How does a nanobody hold a surface where oily side chains lie among charged ones? The chosen site on this bacterial DUF2442 domain-containing protein spans helix, strand and loop, and any polar group buried there needs a partner to replace the water it loses.

The target sequence is: MVRVRSVEIEPNFHLRLTFTNGETRCFDMRPYLDLPVFRRLRDPAFFALAHVEYGTVVWPGAIDIAPETLYERSMAVVRTETSHHA

The starting nanobody is: QVQLVESGGGSVQAGGSLRLSCAASGSTSSINIYGWFRQAPGKEREGVAALRVRDGATYYANSVKGRFTVSLDNAKNTVYLQMNSLKPEDTALYYCAAFTNIPERKSPDDTSDYWGQGTQVTVSA

All structures and binding effects here are computed predictions, not measurements. Residues are numbered sequentially along each chain, without an antibody numbering scheme. Mutations are always in the binder, and each variant is compared with its parent, the best design so far.

What is the expected effect of N32V+I33P+D113S on the starting design? Binding likely improves greatly, and this variant becomes the parent. The starting design cannot be placed reliably on the target, whereas now Pro33 in the binder's CDR1 rests against the target's helical Leu49. Proline offers a nonpolar ring and a stiffer backbone, which may suit that spot. Binder Val32 and Ser113 make no lasting contact, though any of the three mutations could contribute.

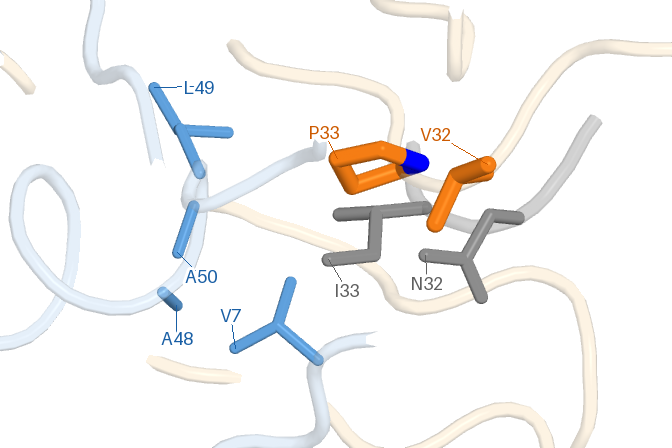
I33P and N32V near target Ala48, Leu49 and Ala50, with old side chains gray, new ones orange and target residues blue. Throughout, dashed lines are the polar contacts of just the one model drawn; only those that persist from model to model count as bonds in the text.

True or false: Y59Q+R105M+S112G would boost predicted affinity. False; it falls sharply, and the model loses a reliable pose. In the parent, CDR2's Tyr59 lies against target Ile9 and Ala48, while CDR3's Arg105 grazes target Tyr54 and Ser112 grazes target His51 and Glu53. Trading an aromatic ring for a flexible amide beside nonpolar residues is a plausible cause, but it is not tested alone.

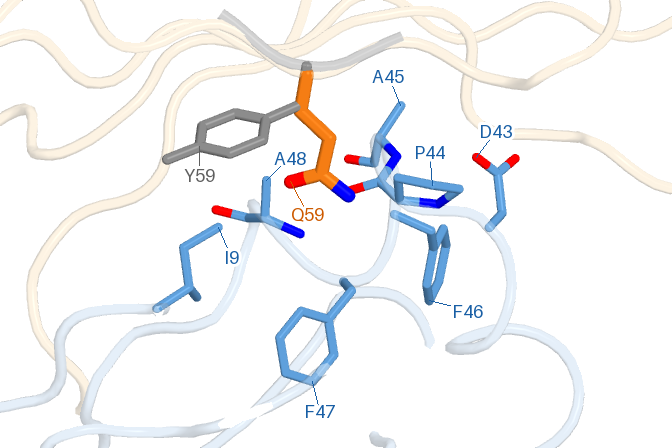
Y59Q, overlaid on the parent's pose, near target Ile9 and Ala48.

Does P33A+Y59N+N101D hurt predicted binding? Yes, badly, and no dependable pose remains. The binder gives up the rings that meet target Leu49, Ile9 and Ala48. Its Asn101, in CDR3, also hydrogen-bonds to the backbone of target Val52 in the parent. Aspartate's side chain cannot donate a hydrogen bond and is costly to bury, so each mutation is suspect.

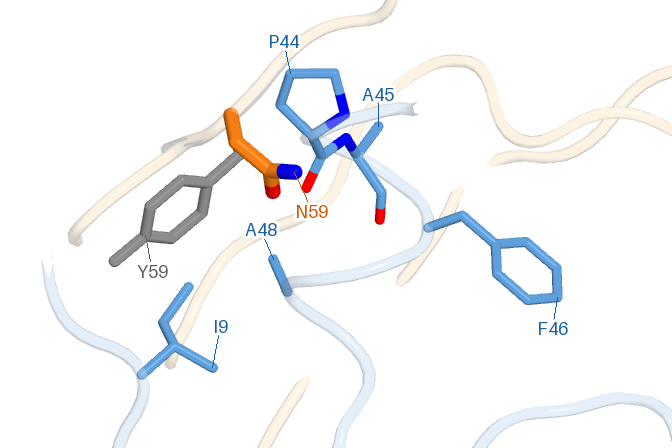
Y59N, overlaid on the parent's pose, near target Ile9, Ala45 and Ala48.

Is F99Y+S112I predicted to bind more strongly than the parent? No, much more weakly, with no settled placement. Phe99 in the binder's CDR3 nestles against target Leu49, His51 and Pro60, where an added hydroxyl may lack room or a partner. Isoleucine at binder position 112 could also crowd the polar target residues His51 and Glu53, which serine only brushes.

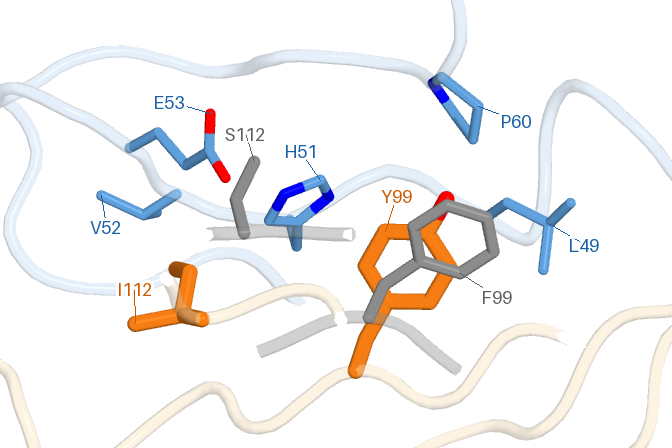
F99Y and S112I with target Leu49, His51, Glu53 and Pro60.

Does R54K+T100V leave predicted binding unchanged? No, it rises greatly, making this the new parent. In CDR2, binder Arg54 forms a salt bridge with target Glu8, whereas Lys54 simply leans against it. Binder Val100, like the threonine before it, skims target His51 and Val52. The visible gain is at binder Arg52, which now hydrogen-bonds to the backbone of target Val7 and Ala48 and lies along Ile9. The mutations may help that arginine settle, though their shares cannot be separated.

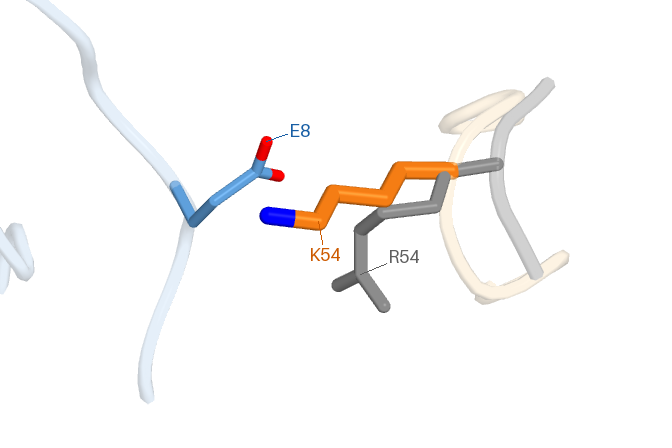
R54K beside target Glu8.

How is G35A+Y59H expected to compare with the parent? Binding is likely comparable, and the parent stays. Ala35 in CDR1 meets target Leu49 more fully than glycine does, but binder Ala50 loses its contact with that leucine, perhaps an even trade. Binder His59 keeps tyrosine's contacts with target Ile9 and Ala48. Set beside the glutamine and asparagine variants, this suggests that a flat ring matters here.

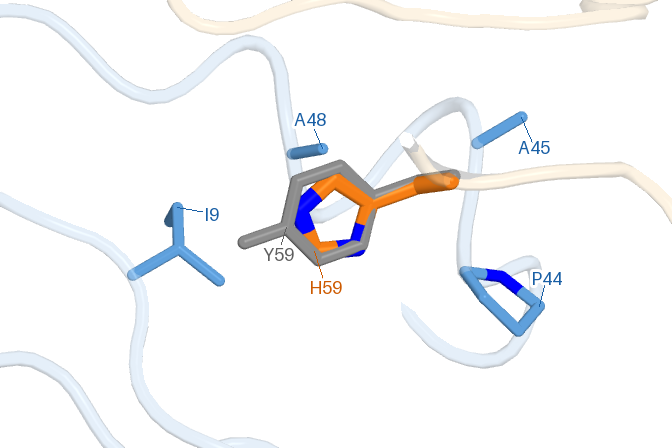
Y59H with target Ile9, Ala45 and Ala48.

True or false: F99L+K106T would raise modelled affinity. False; it drops steeply. Binder Leu99 still reaches target Leu49, His51 and Pro60, and CDR3 position 106 has no stable contact before or after. Elsewhere, binder Arg52 loses its hold on target Val7, Glu8 and Ile9, and binder Glu46 approaches the like-charged target Asp43. Leucine may fill the space differently and shift the whole nanobody, although the local contacts do not show this.

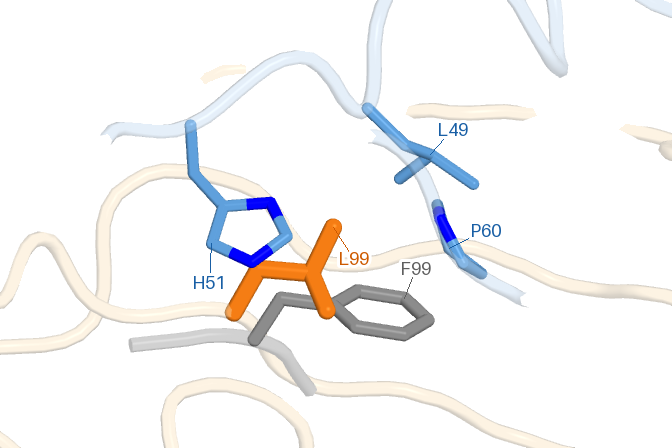
F99L with target Leu49, His51 and Pro60.

Does A57K+R105P harm predicted binding? No, it helps, and both mutations are carried forward. CDR2 position 57 stays clear of the target, and binder Pro105 only grazes target Tyr54, as arginine does. However, binder Glu104 now lies against that tyrosine and Asp110 hydrogen-bonds to it. Proline may steady CDR3 in a shape that cradles the ring. The gain comes despite binder Asp55 nearing the like-charged target Glu8.

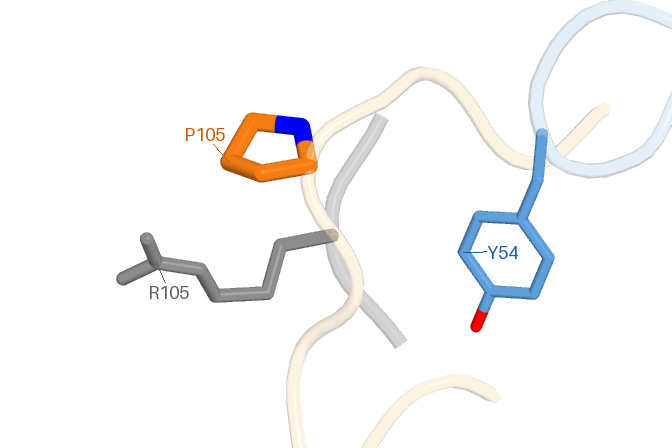
R105P beside target Tyr54.

Is I102V+E104N a stronger binder than the parent in the model? No, it is far weaker. Binder Val102 keeps the backbone hydrogen bonds to target Val52 and Tyr54 but loses isoleucine's packing against Glu53 and Tyr54. Binder Asn104 lacks glutamate's salt bridge to target Arg3 and its contact with Tyr54. Binder Lys106 and Asp110 also leave that tyrosine. A new hydrogen bond from binder Ser112 to target His51 seems poor compensation for this loosening.

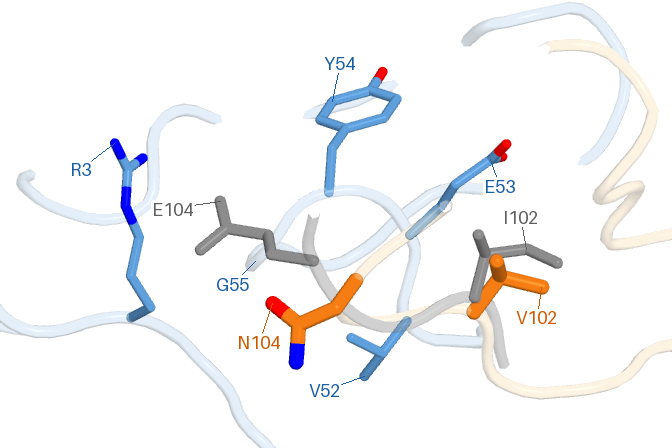
I102V and E104N with target Arg3, Val52, Glu53 and Tyr54.

Is binding expected to stay the same with P33V+P105R+D109S? No, it is expected to decline greatly. Binder Val33 still meets target Leu49, and Ser109, like the aspartate it replaces, has no lasting contact. Binder Arg105 even gains a salt bridge to target Glu53 and a hydrogen bond to Tyr54, while binder Lys54 pairs with target Glu8 and Ser112 bonds to His51. Yet binder Ala50 leaves target Ala45 and Leu49, and binder Arg52 loses its salt bridge to Glu8. The added polar contacts may not repay the lost packing and the flexibility of removing both prolines.

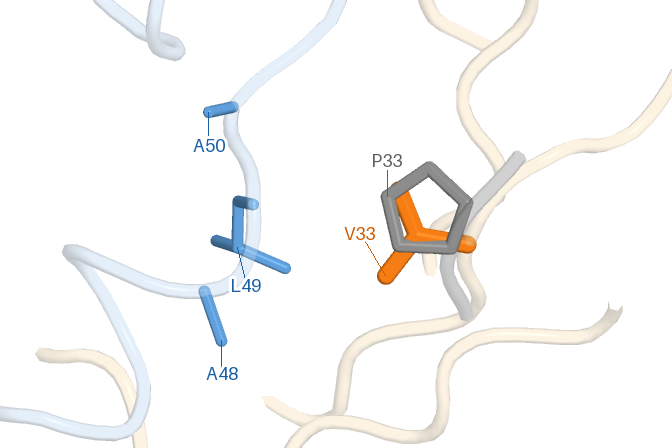
P33V with target Ala48, Leu49 and Ala50.

What outcome is predicted for F99P+N101I? Binding is likely much impaired, and the pose becomes uncertain. Proline at binder position 99 cannot match phenylalanine's reach across target Leu49, His51 and Pro60, and may distort the base of CDR3. Isoleucine at 101 cannot supply asparagine's hydrogen bond to the target's Val52 backbone. Either loss could be enough.

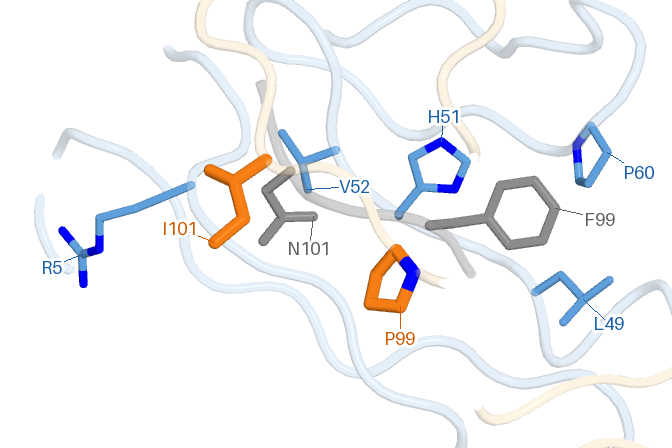
F99P and N101I, overlaid on the parent's pose, near target Leu49, His51, Val52 and Pro60.

True or false: P103R+E104G would increase computed affinity. False; it decreases markedly. Binder Pro103 lightly touches target Tyr54, and Glu104 engages both that ring and target Arg3, but neither replacement holds on to anything. Binder Asp110 also stops resting against the tyrosine. The loop probably becomes floppier while exchanging a negative charge for a positive one near a target arginine.

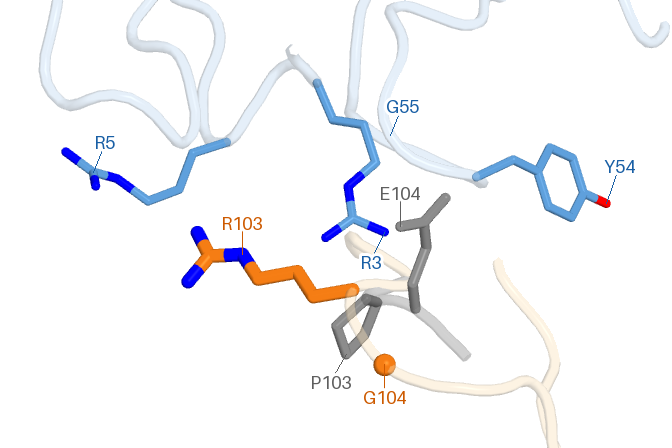
P103R and E104G with target Arg3, Arg5 and Tyr54.

Does S30R+D55Y+K57A weaken predicted binding? No, it is essentially unchanged, so the parent is kept. None of the new side chains, in CDR1 or CDR2, makes steady contact with the target. Removing binder Asp55 ends its close approach to target Glu8 without evident benefit. Undoing A57K at no apparent cost hints that R105P drives the earlier gain, though the accompanying mutations blur the comparison.

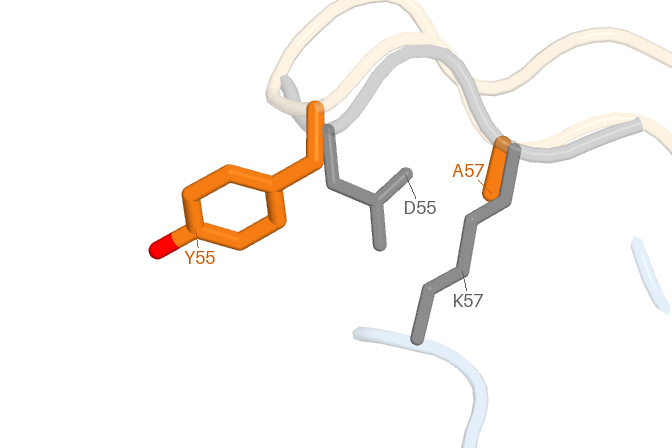
D55Y and K57A, with no target residue close enough to be drawn.

Should P33I+P105R bind more strongly than the parent? No, the prediction is far weaker binding, without a trustworthy pose. Both positions return to their starting residues, removing the binder prolines that meet target Leu49 and Tyr54. Earlier parents dock well with Arg105, so suspicion falls mainly on Ile33. Alanine, valine and isoleucine at 33 all appear in poorly scoring variants, suggesting that proline supplies shape as well as a nonpolar surface.

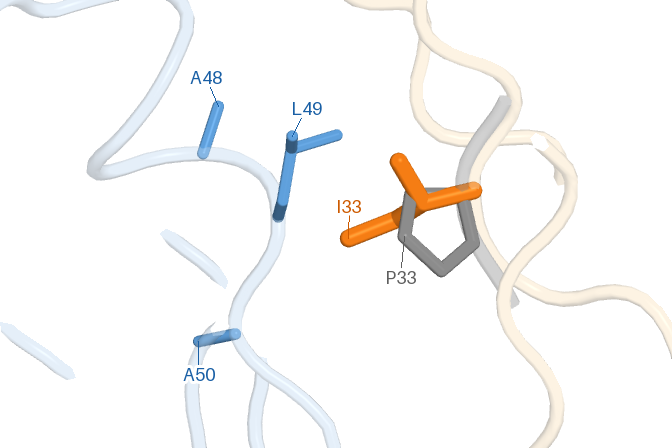
P33I, overlaid on the parent's pose, near target Ala48, Leu49 and Ala50.

Does N101I+E104N+S107R leave modelled binding as it is? No, it falls a long way, and the nanobody has no clear placement. The binder forfeits the side chains that bond to the target's Val52 backbone and pair with Arg3. It also puts a bulky cation where Ser107 skims target Tyr54. Both N101I and E104N recur from other weakened variants, but neither is tested alone.

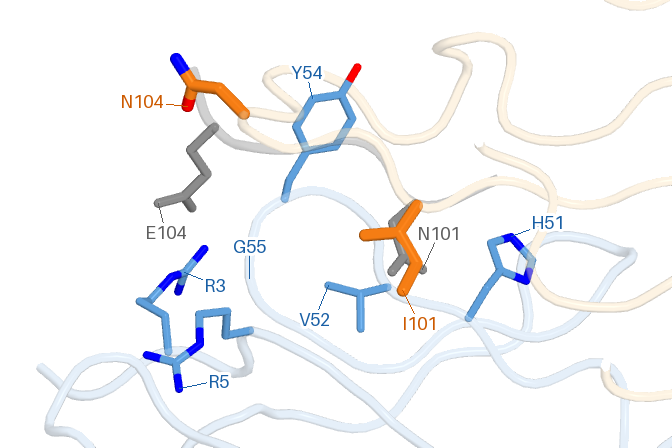
N101I and E104N, overlaid on the parent's pose, near target Arg3, Val52 and Tyr54.

What is the expected result of F99L+I102V? Binding is likely far poorer, with no reliable pose. Both mutations stay hydrophobic but trim CDR3, where Phe99 covers target Leu49, His51 and Pro60 and Ile102 covers target Glu53 and Tyr54. Each appears earlier in a weakened variant that still docks, so their combination may remove too much packing.

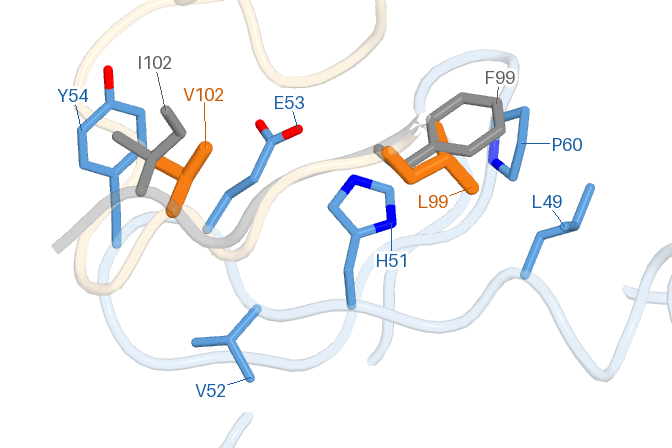
F99L and I102V, overlaid on the parent's pose, near target Leu49, His51, Glu53, Tyr54 and Pro60.

The best design overall carries N32V+I33P+R54K+A57K+T100V+R105P+D113S. It has a confidently modelled interface and is predicted to bind far better than the start.

Its sequence is: QVQLVESGGGSVQAGGSLRLSCAASGSTSSIVPYGWFRQAPGKEREGVAALRVKDGKTYYANSVKGRFTVSLDNAKNTVYLQMNSLKPEDTALYYCAAFVNIPEPKSPDDTSSYWGQGTQVTVSA

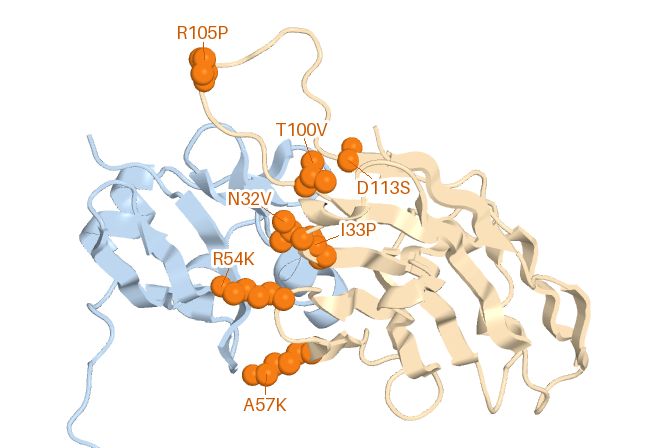
The whole final complex, with the target pale blue, the binder pale orange and side chains that differ from the start as orange spheres.

What, then, does this target want? The predictions favor close nonpolar cover around its Leu49, supplied by binder Pro33, Ala50, Phe99 and the framework's Phe37, with the phenylalanines also reaching target Pro60. They favor a ring, tyrosine or histidine, at binder position 59 against target Ile9 and Ala48. Nearby, binder Arg52 bonds to the backbone of target Val7, Ala48 and Ala50 and pairs with Glu8.

Along target Val52 to Tyr54, the models favor an amide at binder position 101 and isoleucine at 102 for backbone hydrogen bonding and packing. Binder Glu104 supplies an acid for target Arg3, and a proline-rich CDR3 gathers Glu104, Lys106 and Asp110 around target Tyr54. Binder positions 30, 55 and 57 appear tolerant.

Because mutations come in groups, the cautions are inferences: avoid replacing the binder's prolines at 33, 103 and 105, altering Phe99 or Asn101, shortening Ile102, neutralizing Glu104, or trading the ring at 59 for an amide. Even an added salt bridge is not predicted to rescue a design that loses its fit elsewhere.